Client: The target is a bacterial DUF2442 domain-containing protein.

Target sequence: MYKIIDVKAADDYKLIVTFENGVIKEYDIKQKLNEWPFELLKNKAYFRAVKVDVGGYGISWNSDIDLSEYELWNNGKSISLA

Starting nanobody, numbered sequentially along its chain: AVQLQASGGGFVQPGGSLRLSCAASGFTSLIRSMGWFRQAPGKEREFVSAIHRKSGSPYYADSVKGRFTISRDNSKNTVYLQMNSLRAEDTATYYCAASSRRFYGGERVEYWGQGTQVTVSS

Predicted complex (target, then binder):
């Protein structure tokens, strides 16, 4: 599984995740926004503060809210940025 | 203090399955992550899998991805490791681990359970 090297919060609660092999995945977090603790991400300023975890194993907003590289890889859609 | 009780180890043939369980008791409200490490004779203890209790996000070592599935039952403070397509190289003592922080290596683990033996042999 490839490490995450970048994450960007995009419009409409989408995350743009770049993996070390160059693959880019778009991950839609809207389904999780009705589940605690992800409900906190309805605040868009908070949503935008996402960071890649040390080592590229995942992304997080705080110690309680995170998504692993496994989740983002398996449930994200591959996209191209021209 | 937190106590971790692991169970479910045993003997199985290659290609077989086992399910490990680890129940946490004590001051469990501070635990954010639970998971599994393993150690084969003559080798260093290695990360297998972890799950973040609140997000439910699972983490796996590359050697077990696609074969092992970690899951949680927060009402029981328990995590499970479903091990499928077992190979001889999976033979090891499996240790439950817990921490107040996310972990993908042993340096952040705060609590260790007793080991449970998994042996994969013909």
């Amino acid at each position: 599984m490839y490490k995450i090297i970048d994450v960007k919060a995009a419009d409409d609660y989408k995350l743009i995740v770049t993996f070390e092999n160059g693959v880019i995945k778009e991950y839609d977090i809207k389904q999780k926004l009705n589940e605690w603790p992800f409900e906190l991400l309805k605040n868009k300023a908070y949503f935008r503060a996402v960071k890649v975890d040390v080592g590229g194993y995942g992304i997080s907003w705080n110690s309680d809210i995170d998504l692993s590289e496994y989740e983002l890889w398996n449930n994200g859609k591959s996209i191209s940025l021209a | 203090a937190v106590q971790l009780q692991a169970s479910g180890g045993g003997f199985v043939q290659p290609g077989g399955s086992l399910r490990l369980s680890c129940a946490a008791s004590g001051f469990t409200s501070l635990i954010r992550s639970m998971g599994w490490f393993r150690q084969a004779p003559g080798k260093e203890r290695e990360f297998v899998s972890a799950i973040h209790r609140k997000s439910g996000s699972p983490y796996y070592a590359d050697s077990v991805k696609g074969r092992f599935t970690i899951s949680r039952d927060n009402s029981k403070n328990t995590v499970y490791l479903q091990m499928n397509s077992l190979r001889a190289e999976d033979t090891a003592t499996y240790y439950c681990a817990a921490s107040s922080r996310r972990f993908y290596g042993g340096e952040r683990v705060e609590y260790w359970g007793q080991g449970t033996q998994v042996t994969v042999s013909s």

Consultant: All structures and binding outcomes here are in silico predictions from a model's assessment of the interface, not measurements.

Client: What does Tyr59Asn do? In the binder's CDR2, Tyr59 lies against target Tyr57 and Ser68 and hydrogen-bonds to Asp66.

Consultant: It underperforms the starting design in silico, with no reliable binding geometry. Asparagine is probably too short to supply both the packing and the hydrogen bond.

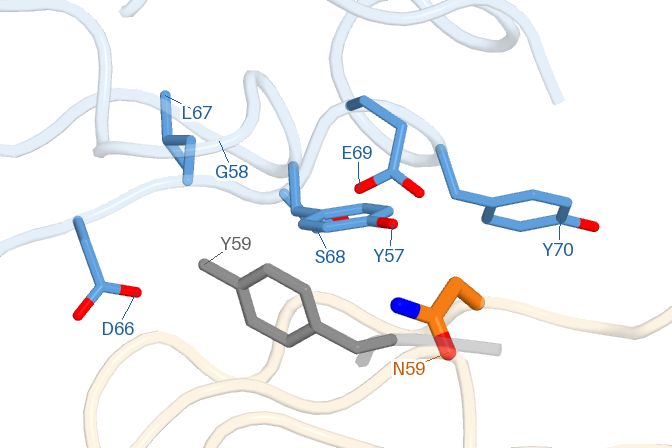
Tyr59Asn, with the old side chain gray, the new one orange, and target residues including Tyr57, Asp66 and Ser68 blue. In every panel, a dashed line is a polar contact in that particular model; the text counts only contacts that most of the models share.

Client: And Arg32Thr/Ser55Asp/Ser57Gln? Arg32 salt-bridges target Asp64, Ser55 contacts target Phe38 and Asp66, and Ser57 meets target Leu67 and the Ser68 backbone.

Consultant: The combination is computed to be unfavorable, and its placement is uncertain. Losing a salt bridge or putting an acid beside Asp66 could each contribute.

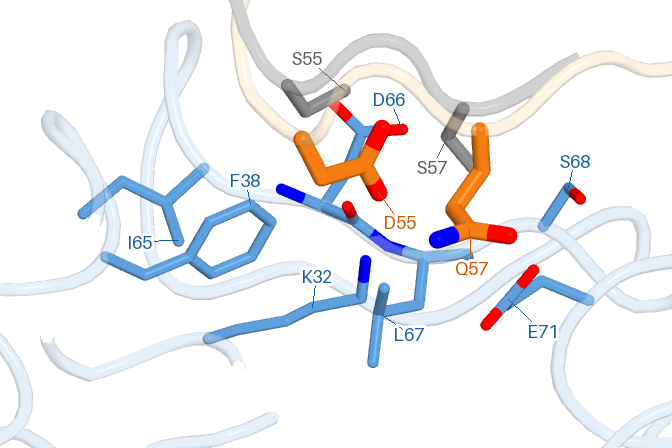
Ser55Asp/Ser57Gln overlaid on the earlier pose, near target Phe38, Asp66 and Leu67.

Client: What about Arg53Trp? This CDR2 arginine has no stable target contact.

Consultant: It is computed to be about neutral, so the starting design remains the current lead. Tryptophan finds no partner either, and binder Arg102 loses its hydrogen bond to target Ser60.

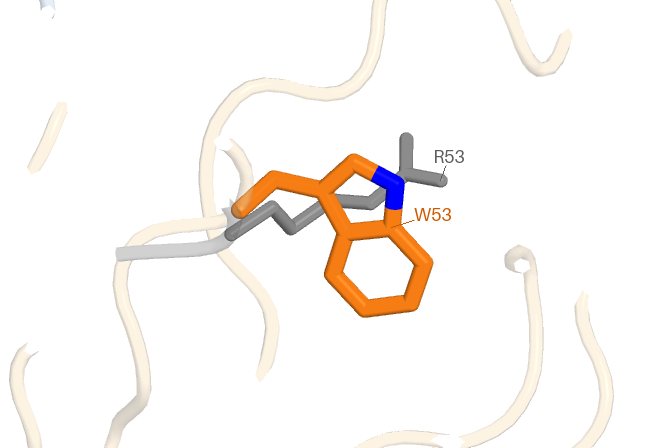
Arg53Trp, with no target residue close enough to show.

Client: How does Ser57Thr fare? The serine touches target Leu67 and hydrogen-bonds to the Ser68 backbone.

Consultant: This design underperforms in silico. Its contacts cannot be assigned, but threonine's extra methyl may crowd a close approach to the target strand.

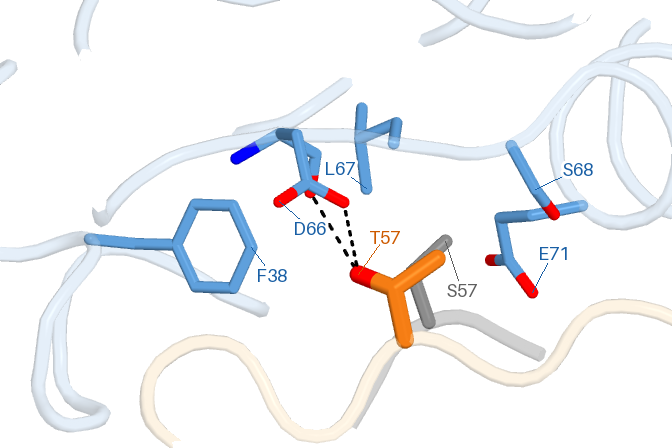
Ser57Thr beside target Asp66, Leu67 and Ser68.

Client: In CDR3, Arg102 salt-bridges target Asp53, hydrogen-bonds to Ser60 and rests against Asp66. What happens with Arg102Glu?

Consultant: The substitution is computed to be strongly unfavorable, leaving no dependable pose. Glutamate between two aspartates probably turns attraction into repulsion.

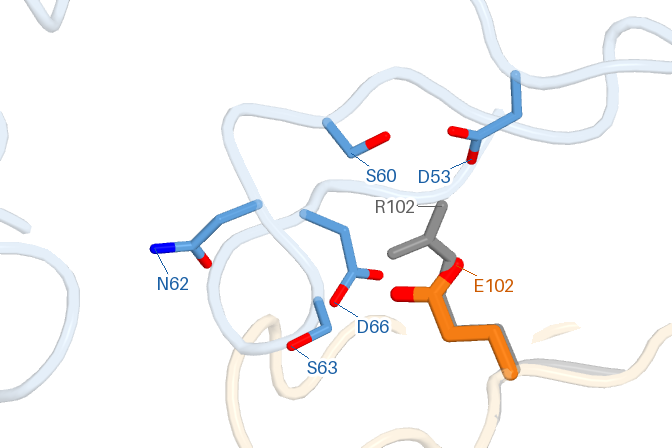
Arg102Glu overlaid on the earlier pose, near target Asp53, Ser60 and Asp66.

Client: And Ser55Ile/Pro58Leu/Tyr104Ile? Ser55 contacts target Phe38 and Asp66, Pro58's backbone hydrogen-bonds to target Ser68, and Tyr104 leans on target Tyr57.

Consultant: Together they underperform the current lead in silico. No clear pose emerges, and the losses of a small hydrogen-bond donor, proline's rigidity and an aromatic ring cannot be separated.

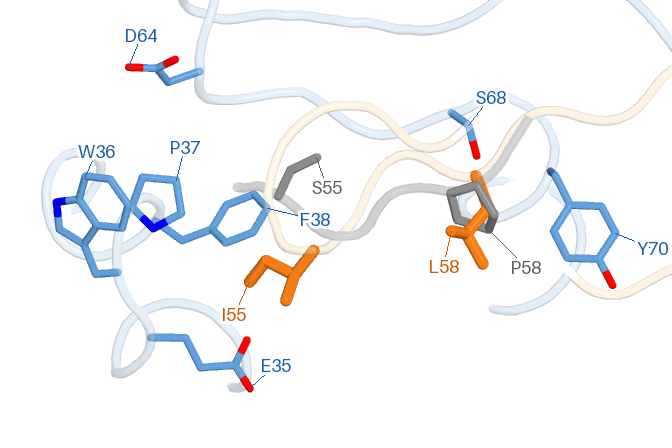
Ser55Ile/Pro58Leu overlaid on the earlier pose, near target Phe38, Ser68 and Tyr70.

Client: What about Tyr104Ala alone, at that contact with target Tyr57?

Consultant: It is computed to be unfavorable. The binding geometry is uncertain, but a methyl group presumably cannot cover the surface the ring does.

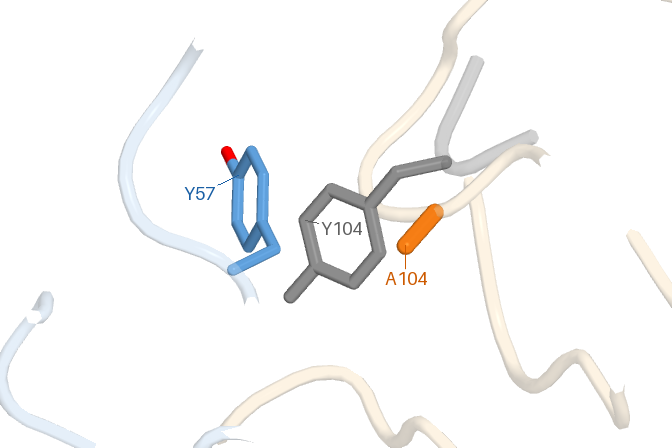
Tyr104Ala beside target Tyr57.

Client: And Tyr104Phe, at the same contact?

Consultant: This design outperforms the start in silico and becomes the current lead. Phenylalanine still lies against target Tyr57, suggesting that in this setting the ring matters and the hydroxyl is dispensable.

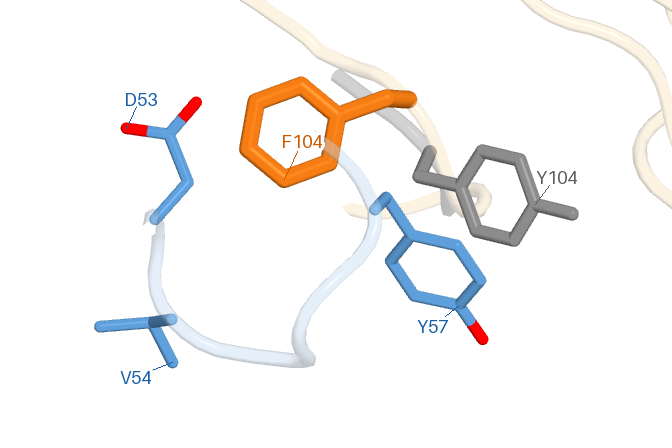
Tyr104Phe near target Asp53, Val54 and Tyr57.

Client: How about Lys54Ser/Ser55Phe/Tyr59Asn? Lys54 touches target Trp36 and salt-bridges Asp64. Binder Ser55 and Tyr59 hydrogen-bond to target Asp66 and touch Phe38 and Ser68, respectively.

Consultant: It underperforms by a wide margin in silico and cannot be placed reliably. Several links to the target's acids are probably lost. Tyr59Asn is unfavorable alone, but its share here is unknown.

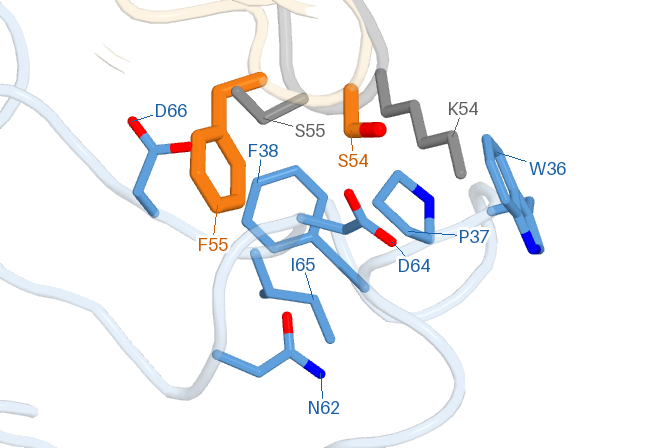
Lys54Ser/Ser55Phe overlaid on the earlier pose, near target Trp36, Phe38, Asp64 and Asp66.

Client: What of Leu30Ser/His52Asn/Phe104Tyr? Leu30 has no consistent contact, His52 hydrogen-bonds to target Asp66, and Phe104 meets target Tyr57.

Consultant: The set is computed to be favorable, and all three substitutions carry forward. Asn52 hydrogen-bonds to target Asp66 and the Ser63 backbone, while Tyr104 keeps the ring contact and hydrogen-bonds to target Asp53. Binder Arg102 gains a salt bridge to Asp66, as Lys54 loses its bridge to Asp64. A richer polar network may explain the result, though no single substitution can take the credit.

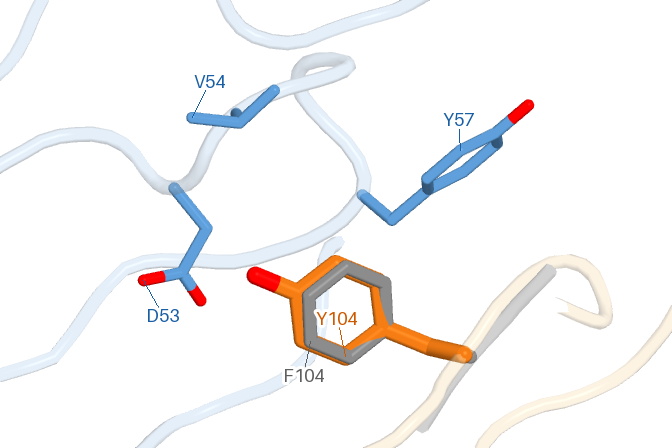
Phe104Tyr near target Asp53, Val54 and Tyr57.

Client: Tyr59 still hydrogen-bonds to target Asp66 and touches Ser68. What does Tyr59Ser do?

Consultant: In silico it greatly underperforms the current lead, with no trustworthy pose. Serine has a hydroxyl but, like asparagine, probably lacks the necessary reach and bulk.

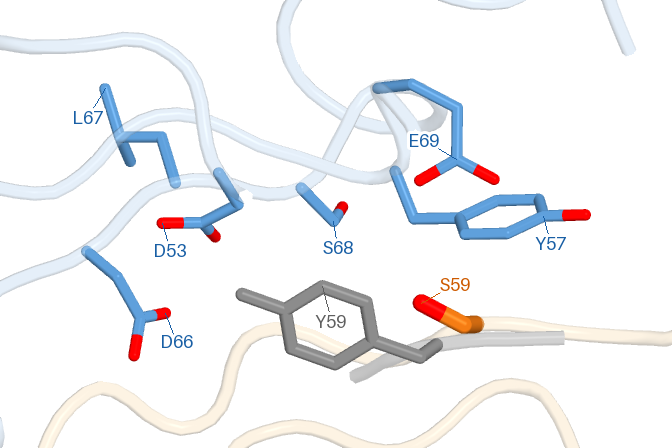
Tyr59Ser near target Tyr57, Asp66 and Ser68.

Client: And Gly105Met, where the CDR3 glycine only grazes target Tyr57?

Consultant: It outperforms in silico and becomes the current lead. Methionine settles against target Asp53. That added surface may outweigh the packing lost between binder Arg102 and target Asp66, and between binder Tyr104 and target Tyr57.

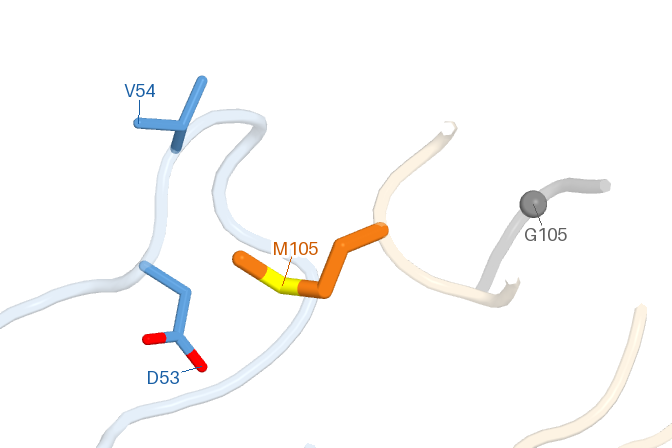
Gly105Met near target Asp53 and Val54, with the old binder overlaid on the new pose.

Client: Arg102 now salt-bridges target Asp53 and Asp66 and touches Ser63. What about Arg102Gln?

Consultant: That is computed to be highly unfavorable. Glutamine makes only a hydrogen bond to Asp66. Binder Arg32 also loses its contacts with Ser63, and Tyr104 a hydrogen bond to Asp66. Together with the glutamate result, this suggests the site needs positive charge.

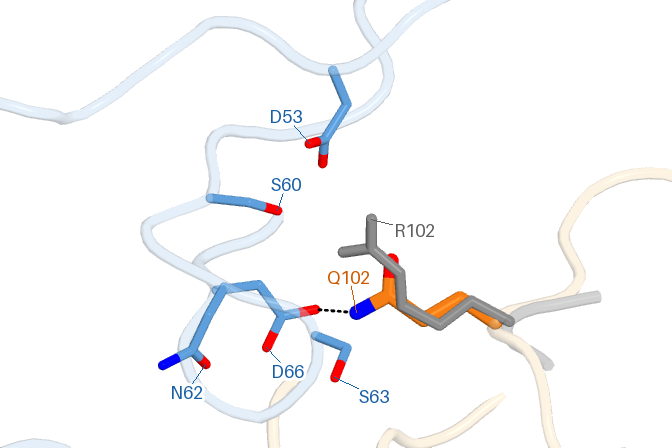
Arg102Gln near target Asp53, Ser63 and Asp66.

Client: How does Ser55Gly fare? The serine touches target Phe38, hydrogen-bonds to Asp66 and shares a backbone hydrogen bond with Asp64.

Consultant: It underperforms heavily in silico. Glycine holds no stable contact and the binder shifts, bringing its Arg53 against target Pro37 and Asp64, while its Asn52 loses the bond to Ser63. Serine probably anchors CDR2 in a way flexible glycine cannot.

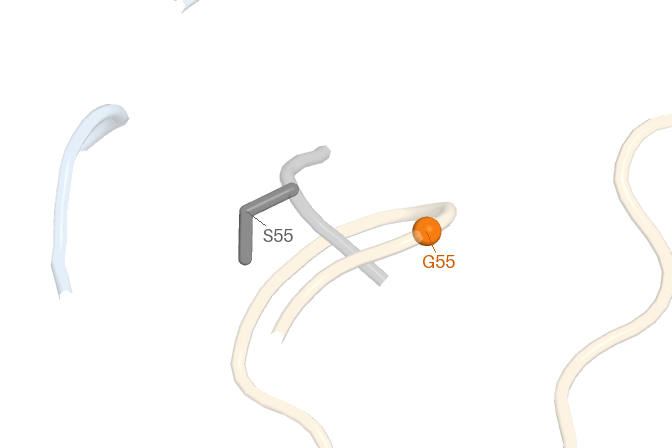
Ser55Gly, with the old binder overlaid on the new pose and no target residue close enough to show.

Client: What does Arg53Trp do in the current lead, where Arg53 has no lasting target contact?

Consultant: Here it is computed to be unfavorable. Tryptophan again engages nothing, and binder Ser57 loses its packing against target Asp66. The contacts do not clearly explain why the outcome differs this time.

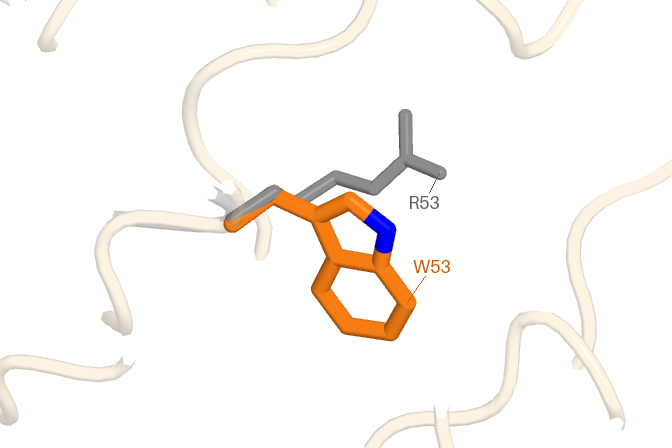
Arg53Trp, with no target residue within drawing distance.

Client: And Met105Ile, where methionine rests against target Asp53?

Consultant: This design outperforms the current lead in silico and replaces it. Isoleucine touches the same residue, so the contacts offer no explanation, though a less flexible side chain may cost less to hold in place.

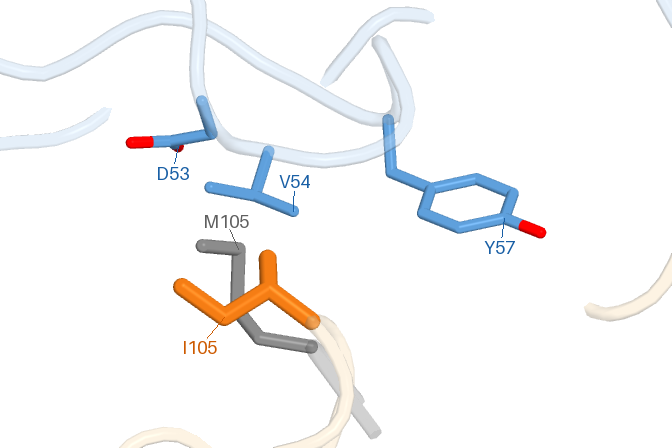
Met105Ile near target Asp53, Val54 and Tyr57.

Client: Which design is best overall?

Consultant: The one carrying Leu30Ser/His52Asn/Gly105Ile, which far outperforms the start in silico and has a confidently predicted interface.

Its sequence: AVQLQASGGGFVQPGGSLRLSCAASGFTSSIRSMGWFRQAPGKEREFVSAINRKSGSPYYADSVKGRFTISRDNSKNTVYLQMNSLRAEDTATYYCAASSRRFYIGERVEYWGQGTQVTVSS

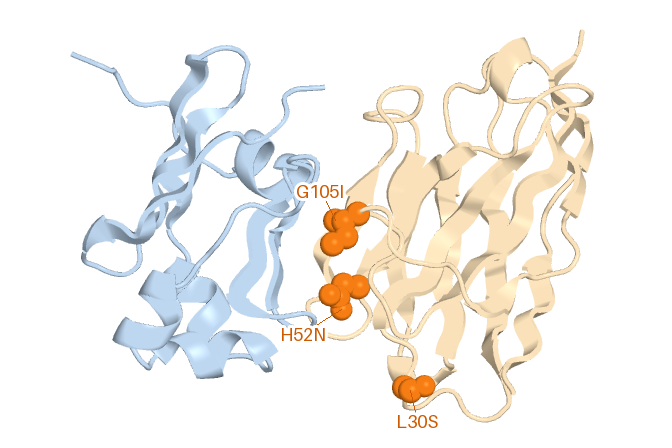
The final complex, with the target pale blue, the binder pale orange and side chains that differ from the start as orange spheres.

Client: What does this target want from a binder?

Consultant: The predictions favor positive charge and hydrogen-bond donors facing the target's Asp53, Asp64 and Asp66. On the binder, Arg102 bridges Asp53 and Asp66, Arg32 pairs with Asp64, and Asn52, Ser55, Tyr59 and Tyr104 all hydrogen-bond to Asp66. They also favor small serines at binder positions 55 and 57, tyrosine's reach at 59, an aromatic ring at 104 and a hydrophobic side chain at 105, preferably isoleucine. Framework residues Tyr60, Asp62 and Lys65 add modelled contacts with target Tyr70, Met1 and Glu69, respectively, though no design varies them.

The predictions weigh most heavily against removing or reversing the charge at 102, shrinking Tyr59 to serine and placing glycine at 55. Tryptophan at 53, which finds nothing to touch, brings no computed benefit.